The target was the VCBS repeat-containing protein from Tannerella.

Its sequence: MAAQTARLPKDAASARDFAPDGWHVYFTAKGDLNKDGLADIAFVIENDDSGKRVLAIAFGKKGGYRLQGQDGGRFITPDGNTDAFVDMNINADGVLTVKFLLPGNPGYNYDDRFGFRYQNNQFELVGWERRARSIENDRVHEFTSVSYTFKKIVYEDRRMKSETRQKAFHYKRMKTLGEIVPGRFEISYDDV

The starting minibinder: MSDFSSNSALDGERFPFASDDDEDFDFMYRAIRRLREQGGLSDKEIRRLAVAELQQYKAEQAA

This is the structural model for those sequences.
């Protein structure tokens, strides 16, 4: 069950106007998610006292925005990690990219990014990338990139002059944003 | 380019959000290294400050 810790109005003129009393806007990204030619917003609000975060998405309309969905913390603060979120953006193709810095295997941090499209009335995961970055020298040792649209996974061992490896994989259905817990979401080149 | 910007993974291919260079993470790791060298900060404090620096930098670029 997704935890919803904030009640947001259905309609508002801005990200700030969606934030209930006791919450402030932490981050906002703008772009056209539903391809209707109007700018939409994805935004993170943060509780003034607890530091809990909510990710919300609202579609643009004449005079403001209409709330489309929210994540109560499963995605935006994975396992209660309020420091995981880095930033996000919406590109010209309507992809929402959300970036995280996650603890990795011993000696590593993970530079993760998740890409979503609004399709089939939901935010579907279309891409995931991970850079396993060494804590000791800040170099990226391993790179993984997945397209769920094309069902293709790419892997590089960047410590060596190895070739980029890639292959197709089986993927039954598109997962949605609400089903993703960064850090618990993973596929491995060797396992697919 | 620096060690942090190598991109040989995608020769001739394109992914929906692929980039040859993830400048945001590179910026943050430069900030993390500088903050760590100052001493006196926990890893958690360093990470929060580095993220804040990135966000401020991007806000200034948008102005």
């Amino acid at each position: 069950m997704a935890a919803q810790t904030a009640r947001l109005p259905k309609d508002a003129a801005s990200a700030r106007d969606f934030a209930p009393d006791g919450w402030h806007v932490y981050f906002t990204a703008k772009g056209d998610l539903n391809k209707d030619g109007l700018a939409d917003i994805a935004f993170v609000i943060e509780n003034d006292d607890s530091g809990k975060r909510v990710l919300a998405i609202a579609f643009g309309k004449k005079g403001g925005y209409r709330l489309q969905g929210q994540d109560g913390g499963r995605f935006i603060t994975p396992d209660g990690n309020t420091d995981a979120f880095v930033d996000m953006n919406i590109n010209a193709d309507g992809v929402l990219t959300v970036k995280f810095l996650l603890p990795g295997n011993p000696g590593y941090n993970y530079d993760d990014r998740f890409g979503f499209r609004y399709q089939n009335n939901q935010f579907e995961l279309v891409g995931w990338e991970r850079r396993a970055r060494s804590i000791e020298n800040d170099r990226v040792h391993e790179f993984t990139s997945v397209s769920y649209t094309f069902k293709k996974i790419v892997y590089e061992d960047r410590r060596m002059k190895s070739e980029t490896r890639q292959k197709a994989f089986h993927y039954k259905r598109m997962k949605t944003l609400g089903e993703i817990v960064p850090g618990r979401f993973e596929i491995s080149y060797d396992d697919v | 380019m620096s060690d942090f910007s190598s991109n040989s993974a995608l020769d001739g291919e394109r992914f929906p959000f692929a980039s040859d260079d993830d400048e945001d993470f590179d910026f943050m790791y430069r900030a993390i290294r500088r903050l760590r060298e100052q001493g006196g900060l926990s890893d958690k404090e360093i990470r929060r400050l580095a993220v804040a620096e990135l966000q401020q930098y991007k806000a200034e670029q948008a102005a």

Every structure and outcome here was predicted by computation, and none was measured in the laboratory.

The first variant changed the binder's Arg48 to Lys, and once that swap was made, the predicted interaction strengthened. On helix 3, arginine had formed a salt bridge with target Asp83. Lysine paired with target Glu46 instead, still near the like charge of target Arg53. The new pairing may have helped, as may added packing by binder Leu10 and Phe15. This variant became the current lead.

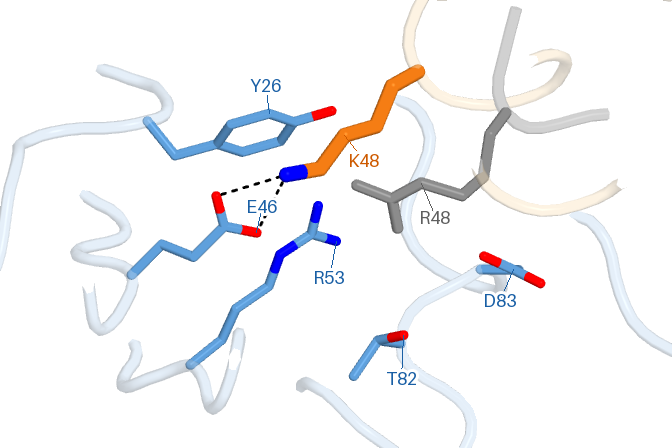
Arg48 to Lys near target Glu46, Arg53 and Asp83, with the old side chain gray, the new one orange and target residues blue. Here and below, any dashes link polar atoms that lie close in one sampled model; some don't hold up in repeat predictions, and the text doesn't count them.

Phe25 to Tyr with Arg47 to Glu likely disfavored complex formation, and strongly. Phe25, on helix 2, had rested against target Lys99, Phe100 and Asp111, while Arg47, on helix 3, hydrogen-bonded to the backbone of target Asp83. No reliable binding arrangement emerged. The added hydroxyl may have fitted poorly, or Asp83 may have repelled the glutamate.

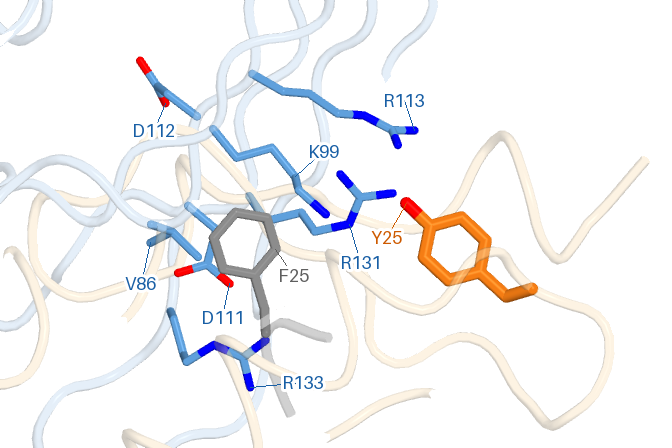
Phe25 to Tyr, overlaid on the earlier design's pose, near target Lys99, Asp111 and Arg113.

For this binder, Phe17 to Leu with Arg33 to Lys hindered predicted binding. In the binder's loop, Phe17 had covered target strand residues Thr97, Arg113 through Gly115, and Gly127 through Glu129. Leucine kept all but Arg113. On helix 2, lysine only grazed target Asp138, where arginine had made a salt bridge. Shorter reach at either position could explain the loss.

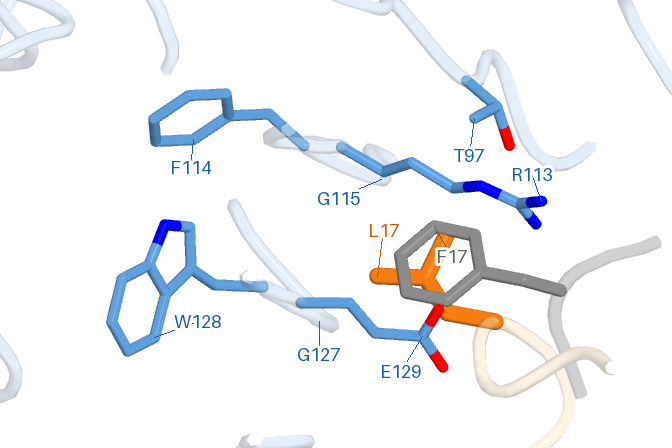
Phe17 to Leu beside target Arg113, Gly115, Gly127 and Trp128.

Next came Ser5 to Lys, Asp22 to Val, Arg33 to Asn and Lys48 to Phe, and the expected effect on affinity was detrimental. Ser5 had hardly met the target, but the other three had formed salt bridges with its Arg131, Asp138 and Glu46, respectively. Neutral replacements could not keep those pairings, a plausible cause, although the new complex was too uncertain to interpret.

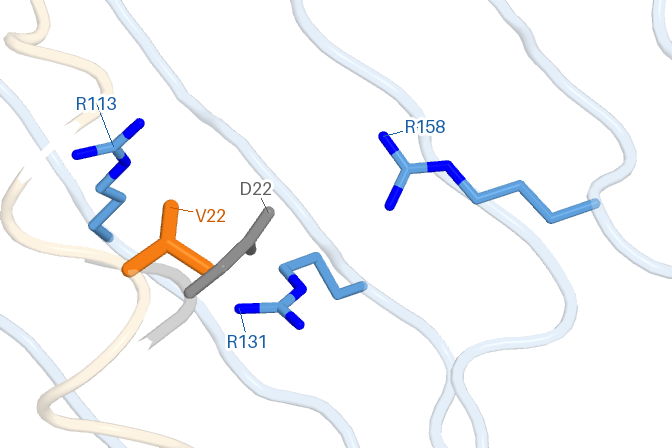
Asp22 to Val near target Arg113, Arg131 and Arg158.

Against the target, the form with Phe4 to Glu and Phe17 to Leu was predicted to perform worse than the current lead. Phe4, near the binder's amino terminus, had lain along target Arg165, Gln166 and Lys167. With both rings gone, the binder could not be placed reliably. Leu17 had now featured in two setbacks, though never alone.

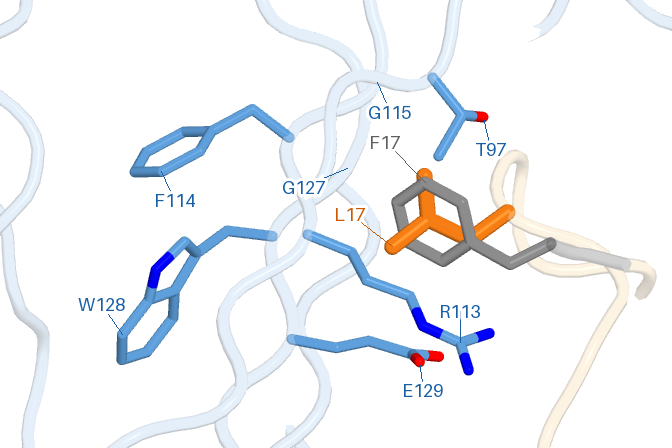
Phe17 to Leu among target Thr97, Phe114, Gly115 and Glu129.

Once Leu10 was changed to Tyr, the modelled interaction was undermined. On helix 1, leucine had nestled against target Thr164 and Gln166. Tyrosine found no lasting partner, and a backbone hydrogen bond from binder Ala18 to target Arg113 also disappeared. The larger, more polar ring apparently suited this spot less well.

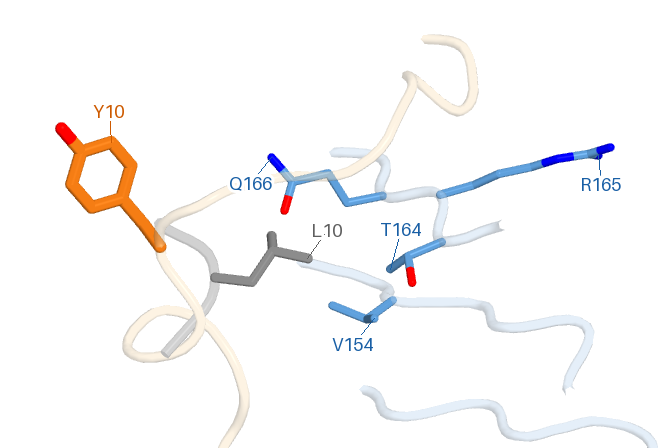
Leu10 to Tyr near target Thr164 and Gln166.

Met28 to Phe, together with Lys48 back to Arg, likely favored complex formation. In the current lead, Met28 on helix 2 had touched only target Val86; phenylalanine reached Leu101 as well. Arg48 kept the bridge to target Glu46 and added packing on Tyr26. The binder shifted, bringing its Phe15 against target Lys152 and Val154. Fuller coverage of the hydrophobic Val86 and Leu101 was a reasonable explanation, though the contributions were not separated. Both swaps were carried forward.

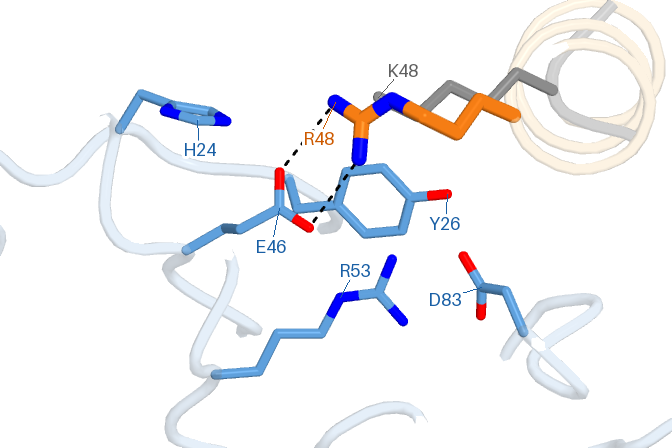
Lys48 to Arg near target Tyr26, Glu46 and Arg53.

For this binder, Asp11 to Asn with Leu49 to Ile was predicted to be roughly binding-neutral. Neither position, on helices 1 and 3 respectively, engaged the target steadily before or after, which probably explained the tolerance. Binder Phe4 gained some packing and Phe15 lost some. The current lead stayed.

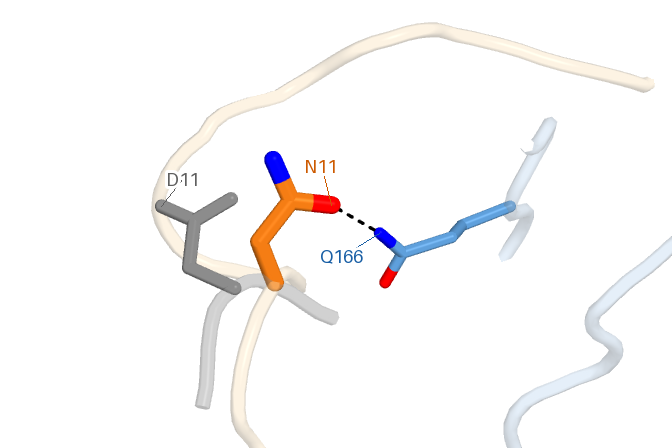
Asp11 to Asn with target Gln166, the old binder overlaid on the new pose.

The expected effect on affinity of Phe15 to Ile, Arg48 to Lys, Val51 to Arg and Gln55 to Ala was severely detrimental. Loop residue Phe15 had covered target Ser145 through Ser147, Lys152 and Val154; as the binder shifted, isoleucine settled on Val95, Val126 and Gly127 instead. On helix 3, Lys48 and Ala55 let go of the target, giving up their predecessors' contacts with Tyr26, Glu46 and Phe27. Arg51 gained a salt bridge to target Asp83, apparently too little to compensate.

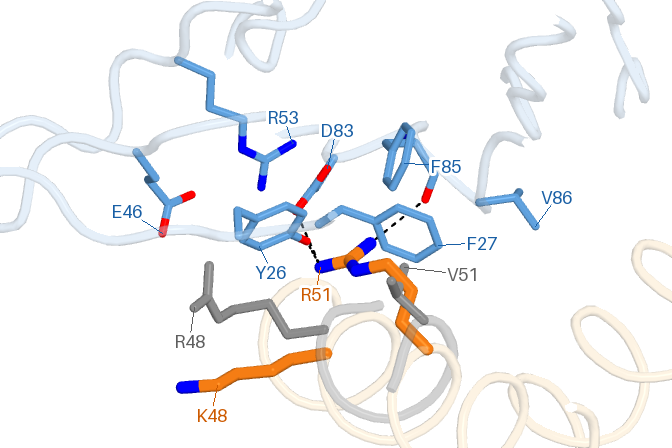
Val51 to Arg and Arg48 to Lys near target Tyr26, Glu46 and Asp83.

The form carrying Phe17 to Val, Asp20 to Gln, Tyr29 to Thr and Arg48 to Leu performed far worse than the current lead in the predictions. Asp20 had paired with target Lys99 and Arg113, and Tyr29 had leaned on target Leu101 and Arg133. The swaps also removed Phe17's broad ring and the charge facing target Glu46. No dependable complex emerged, perhaps because packing and charge pairing were lost together.

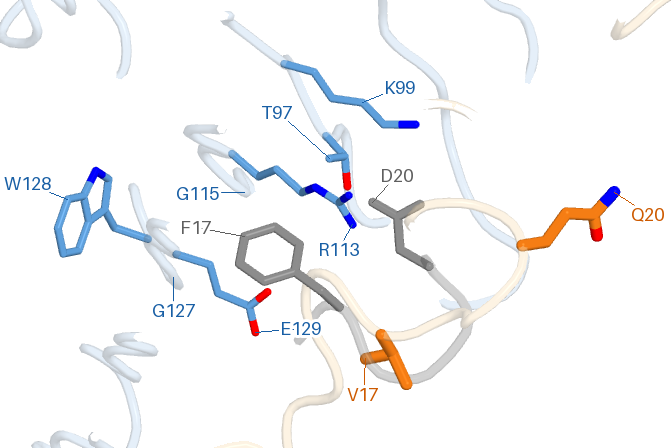
Phe17 to Val and Asp20 to Gln near target Lys99, Arg113 and Trp128.

Once Asp26 to Tyr, Phe28 to Ile, Val51 to Trp and Gln55 to Arg were made, the computed interaction was greatly weakened. Asp26 had bridged to target Arg133, Phe28 had covered Val86 and Leu101, and Gln55 had touched Phe27. Val51 had sat among target Tyr26, Phe27, Phe85 and Val86, where a rigid tryptophan may have been too bulky. Without a trustworthy structure, that remained conjecture.

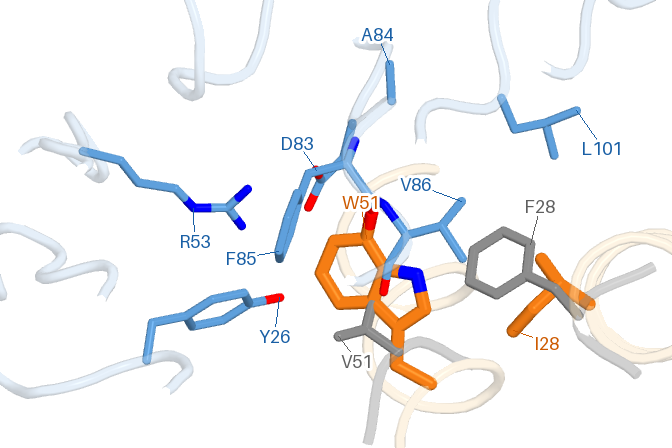
Val51 to Trp and Phe28 to Ile near target Tyr26, Phe85, Val86 and Leu101.

Phe4 to Val, Asp20 to His, Ile32 to Arg and Lys58 to Gln likely disfavored complex formation by a wide margin. Phe4 and Ile32 had no persistent target partners in the current lead. Asp20, however, had bridged to target Lys99 and Arg113, and Lys58 on helix 3 to target Asp87. Losing those charges may have mattered, but the variant's placement was too uncertain to tell.

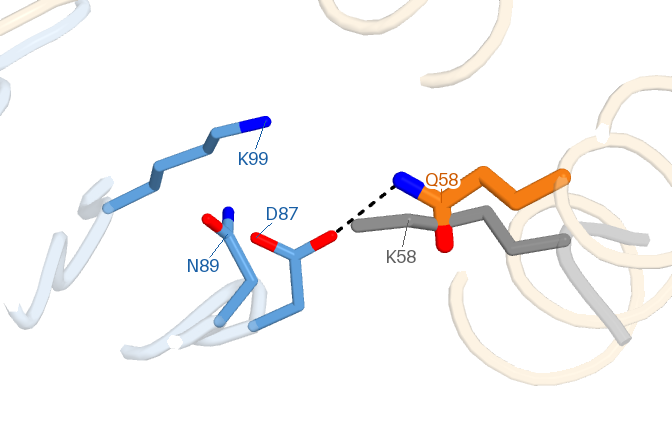
Lys58 to Gln near target Asp87, Asn89 and Lys99.

For this binder, Phe15 to Ile, Phe28 to Ala, Arg30 to Glu and Ile32 to Val sharply hindered modelled binding. Positions 30 and 32 made no steady contact in either form. Ala28 lost target Val86 and scarcely reached Leu101, while Ile15 again moved onto target Val95, Val126 and Gly127 as the binder shifted. The two missing rings were the likeliest cause.

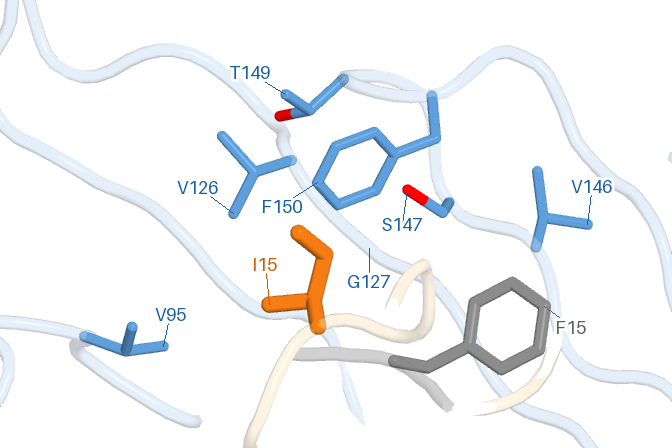
Phe15 to Ile near target Val95, Val126 and Ser147.

With Phe4 to Ala, Asp24 to Pro, Arg48 to Ala and Gln55 to Met, the expected effect on affinity was strongly detrimental. Position 4 stayed unengaged, and Met55 lay against target Tyr26 and Phe27. But Ala48 lost target Tyr26 and Glu46, Pro24 gave up a salt bridge to target Lys99, and the binder moved. Proline, lacking a backbone amide hydrogen, may also have disturbed helix 2.

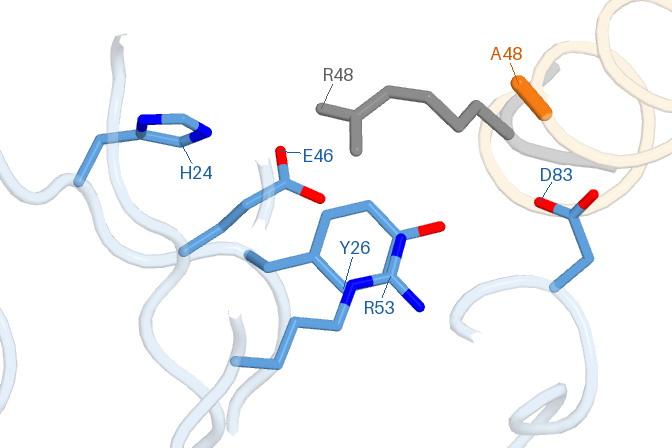
Arg48 to Ala near target Tyr26, Glu46 and Arg53.

Against the target, the form with Asp11 to Asn, Asp20 to Ser, Tyr29 to Arg and Leu49 to Ile was predicted to outperform the current lead. On helix 2, Arg29 gave up tyrosine's contact with target Leu101 but formed a salt bridge with Asp111, and still lay against target Arg133 despite their like charges. Ser20 lost the bridges to target Lys99 and Arg113, so these were dispensable here. The binder shifted, its Arg14 meeting target Phe143 and its Phe15 moving to target Val95 and Val126. The swaps at 11 and 49 again made no steady contact and had earlier been neutral, so the new bridge was a plausible, unisolated source of the gain. All four swaps were carried forward.

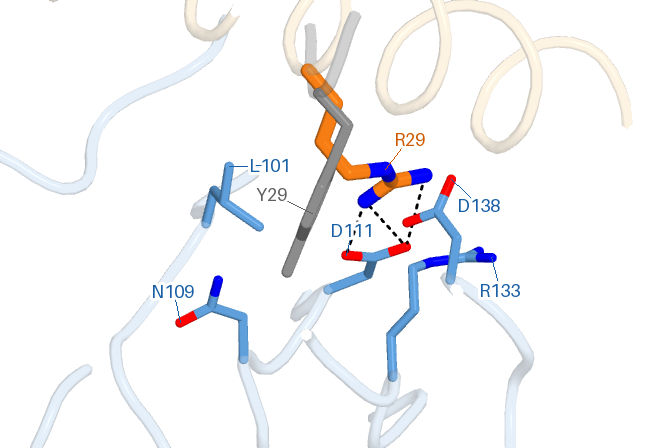
Tyr29 to Arg near target Leu101, Asp111 and Arg133.

Once Phe28 to Val, Arg48 to Trp, Val51 to Phe and Leu54 to His were introduced, the predicted interaction was badly undermined. Val28 lost target Leu101 and only brushed Val86, and Trp48 kept none of arginine's contacts. Phe51 retained valine's aromatic neighbours, and His54 added a hydrogen bond to target Asp87, so suspicion fell mainly on positions 28 and 48.

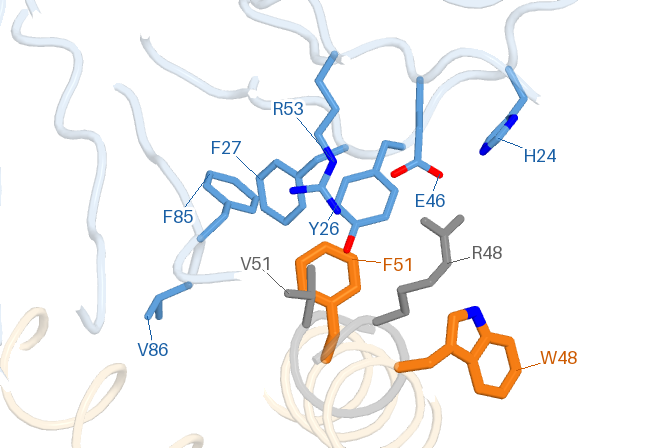
Val51 to Phe and Arg48 to Trp near target Tyr26, Phe27, Glu46 and Phe85.

Arg48 to Lys with Val51 to Arg likely left complex formation about unchanged. Lys48 lost target Tyr26 and Glu46, but Arg51 hydrogen-bonded to Tyr26 and the backbone of target Asp83 and Phe85, and formed a salt bridge with Asp83. Gains and losses may have cancelled. This also suggested that the earlier steep decline involving this pair owed more to Ile15 or Ala55, although the lead had since changed. Neither swap was kept.

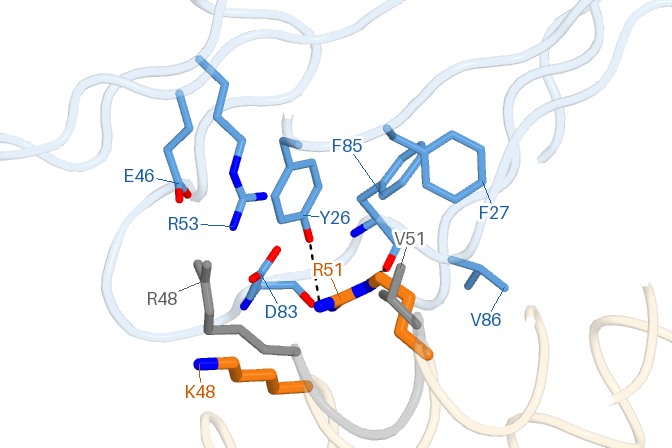
Val51 to Arg and Arg48 to Lys among target Tyr26, Glu46, Asp83 and Phe85.

For this binder, Asp22 to Thr, Phe25 to Glu, Arg29 to Asn and Arg33 to Met greatly hindered computed binding. All lay on helix 2. Phe25 had spanned target Val86, Lys99 through Leu101, Asp111 and Arg113; glutamate traded that packing for salt bridges to Arg113 and Arg131, which Thr22 now hardly reached. Asn29 held target Asp111 by a hydrogen bond in place of a salt bridge, and Met33 lost the bridge to target Asp138. The binder shifted, and the new charge pairs apparently could not replace what was lost.

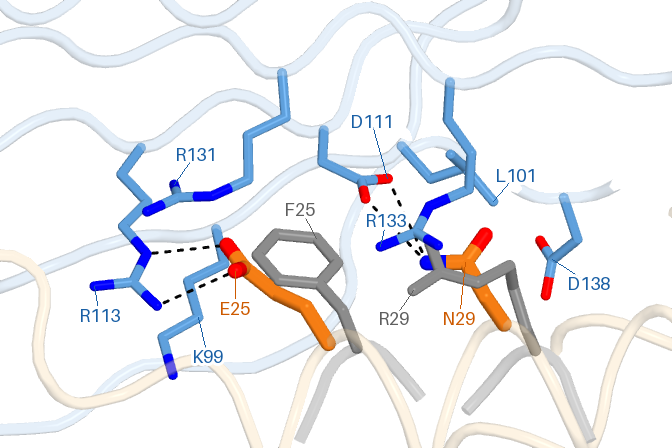
Phe25 to Glu and Arg29 to Asn near target Asp111, Arg113, Arg131 and Arg133.

The best design overall therefore carried Asp11 to Asn, Asp20 to Ser, Met28 to Phe, Tyr29 to Arg and Leu49 to Ile, with Arg48 restored. Its interface was confidently modelled, and it was predicted to bind far better than the start.

Its sequence: MSDFSSNSALNGERFPFASSDDEDFDFFRRAIRRLREQGGLSDKEIRRIAVAELQQYKAEQAA

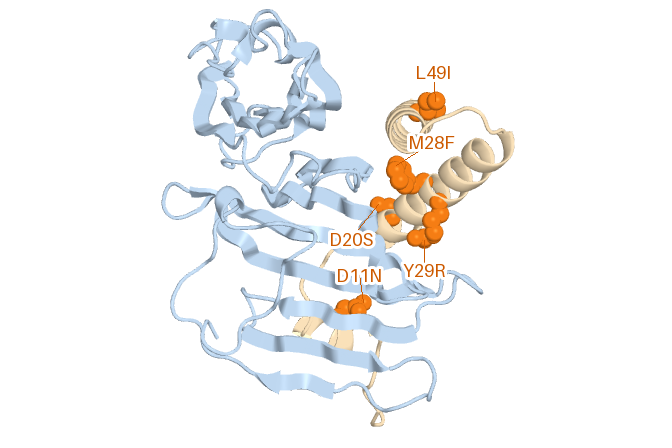
The whole final complex, with the target pale blue, the binder pale orange and side chains differing from the start as orange spheres.

So what did this target want? The predictions favored aromatic anchors on the binder: Phe15 and Phe17 in the loop, lying across the target's strands, and Phe25 and Phe28 on helix 2, around target Val86 and Leu101. Around those rings they favored matched charges, with binder Asp22 and Asp24 facing the target's Arg113, Arg131 and Lys99, and binder Arg29, Arg33, Arg48 and Lys58 reaching its Asp111, Asp138, Glu46 and Asp87, respectively. On helix 3, Arg47 held the target's backbone, and position 51 suited a compact valine, though arginine was tolerated alongside Lys48.

The predictions disfavored tyrosine at binder position 10, along with variants that shrank the rings or made them polar, stripped several salt bridges, left position 48 uncharged or put proline into helix 2. Since most swaps came in groups, that overall pattern was better supported than the role of any single residue.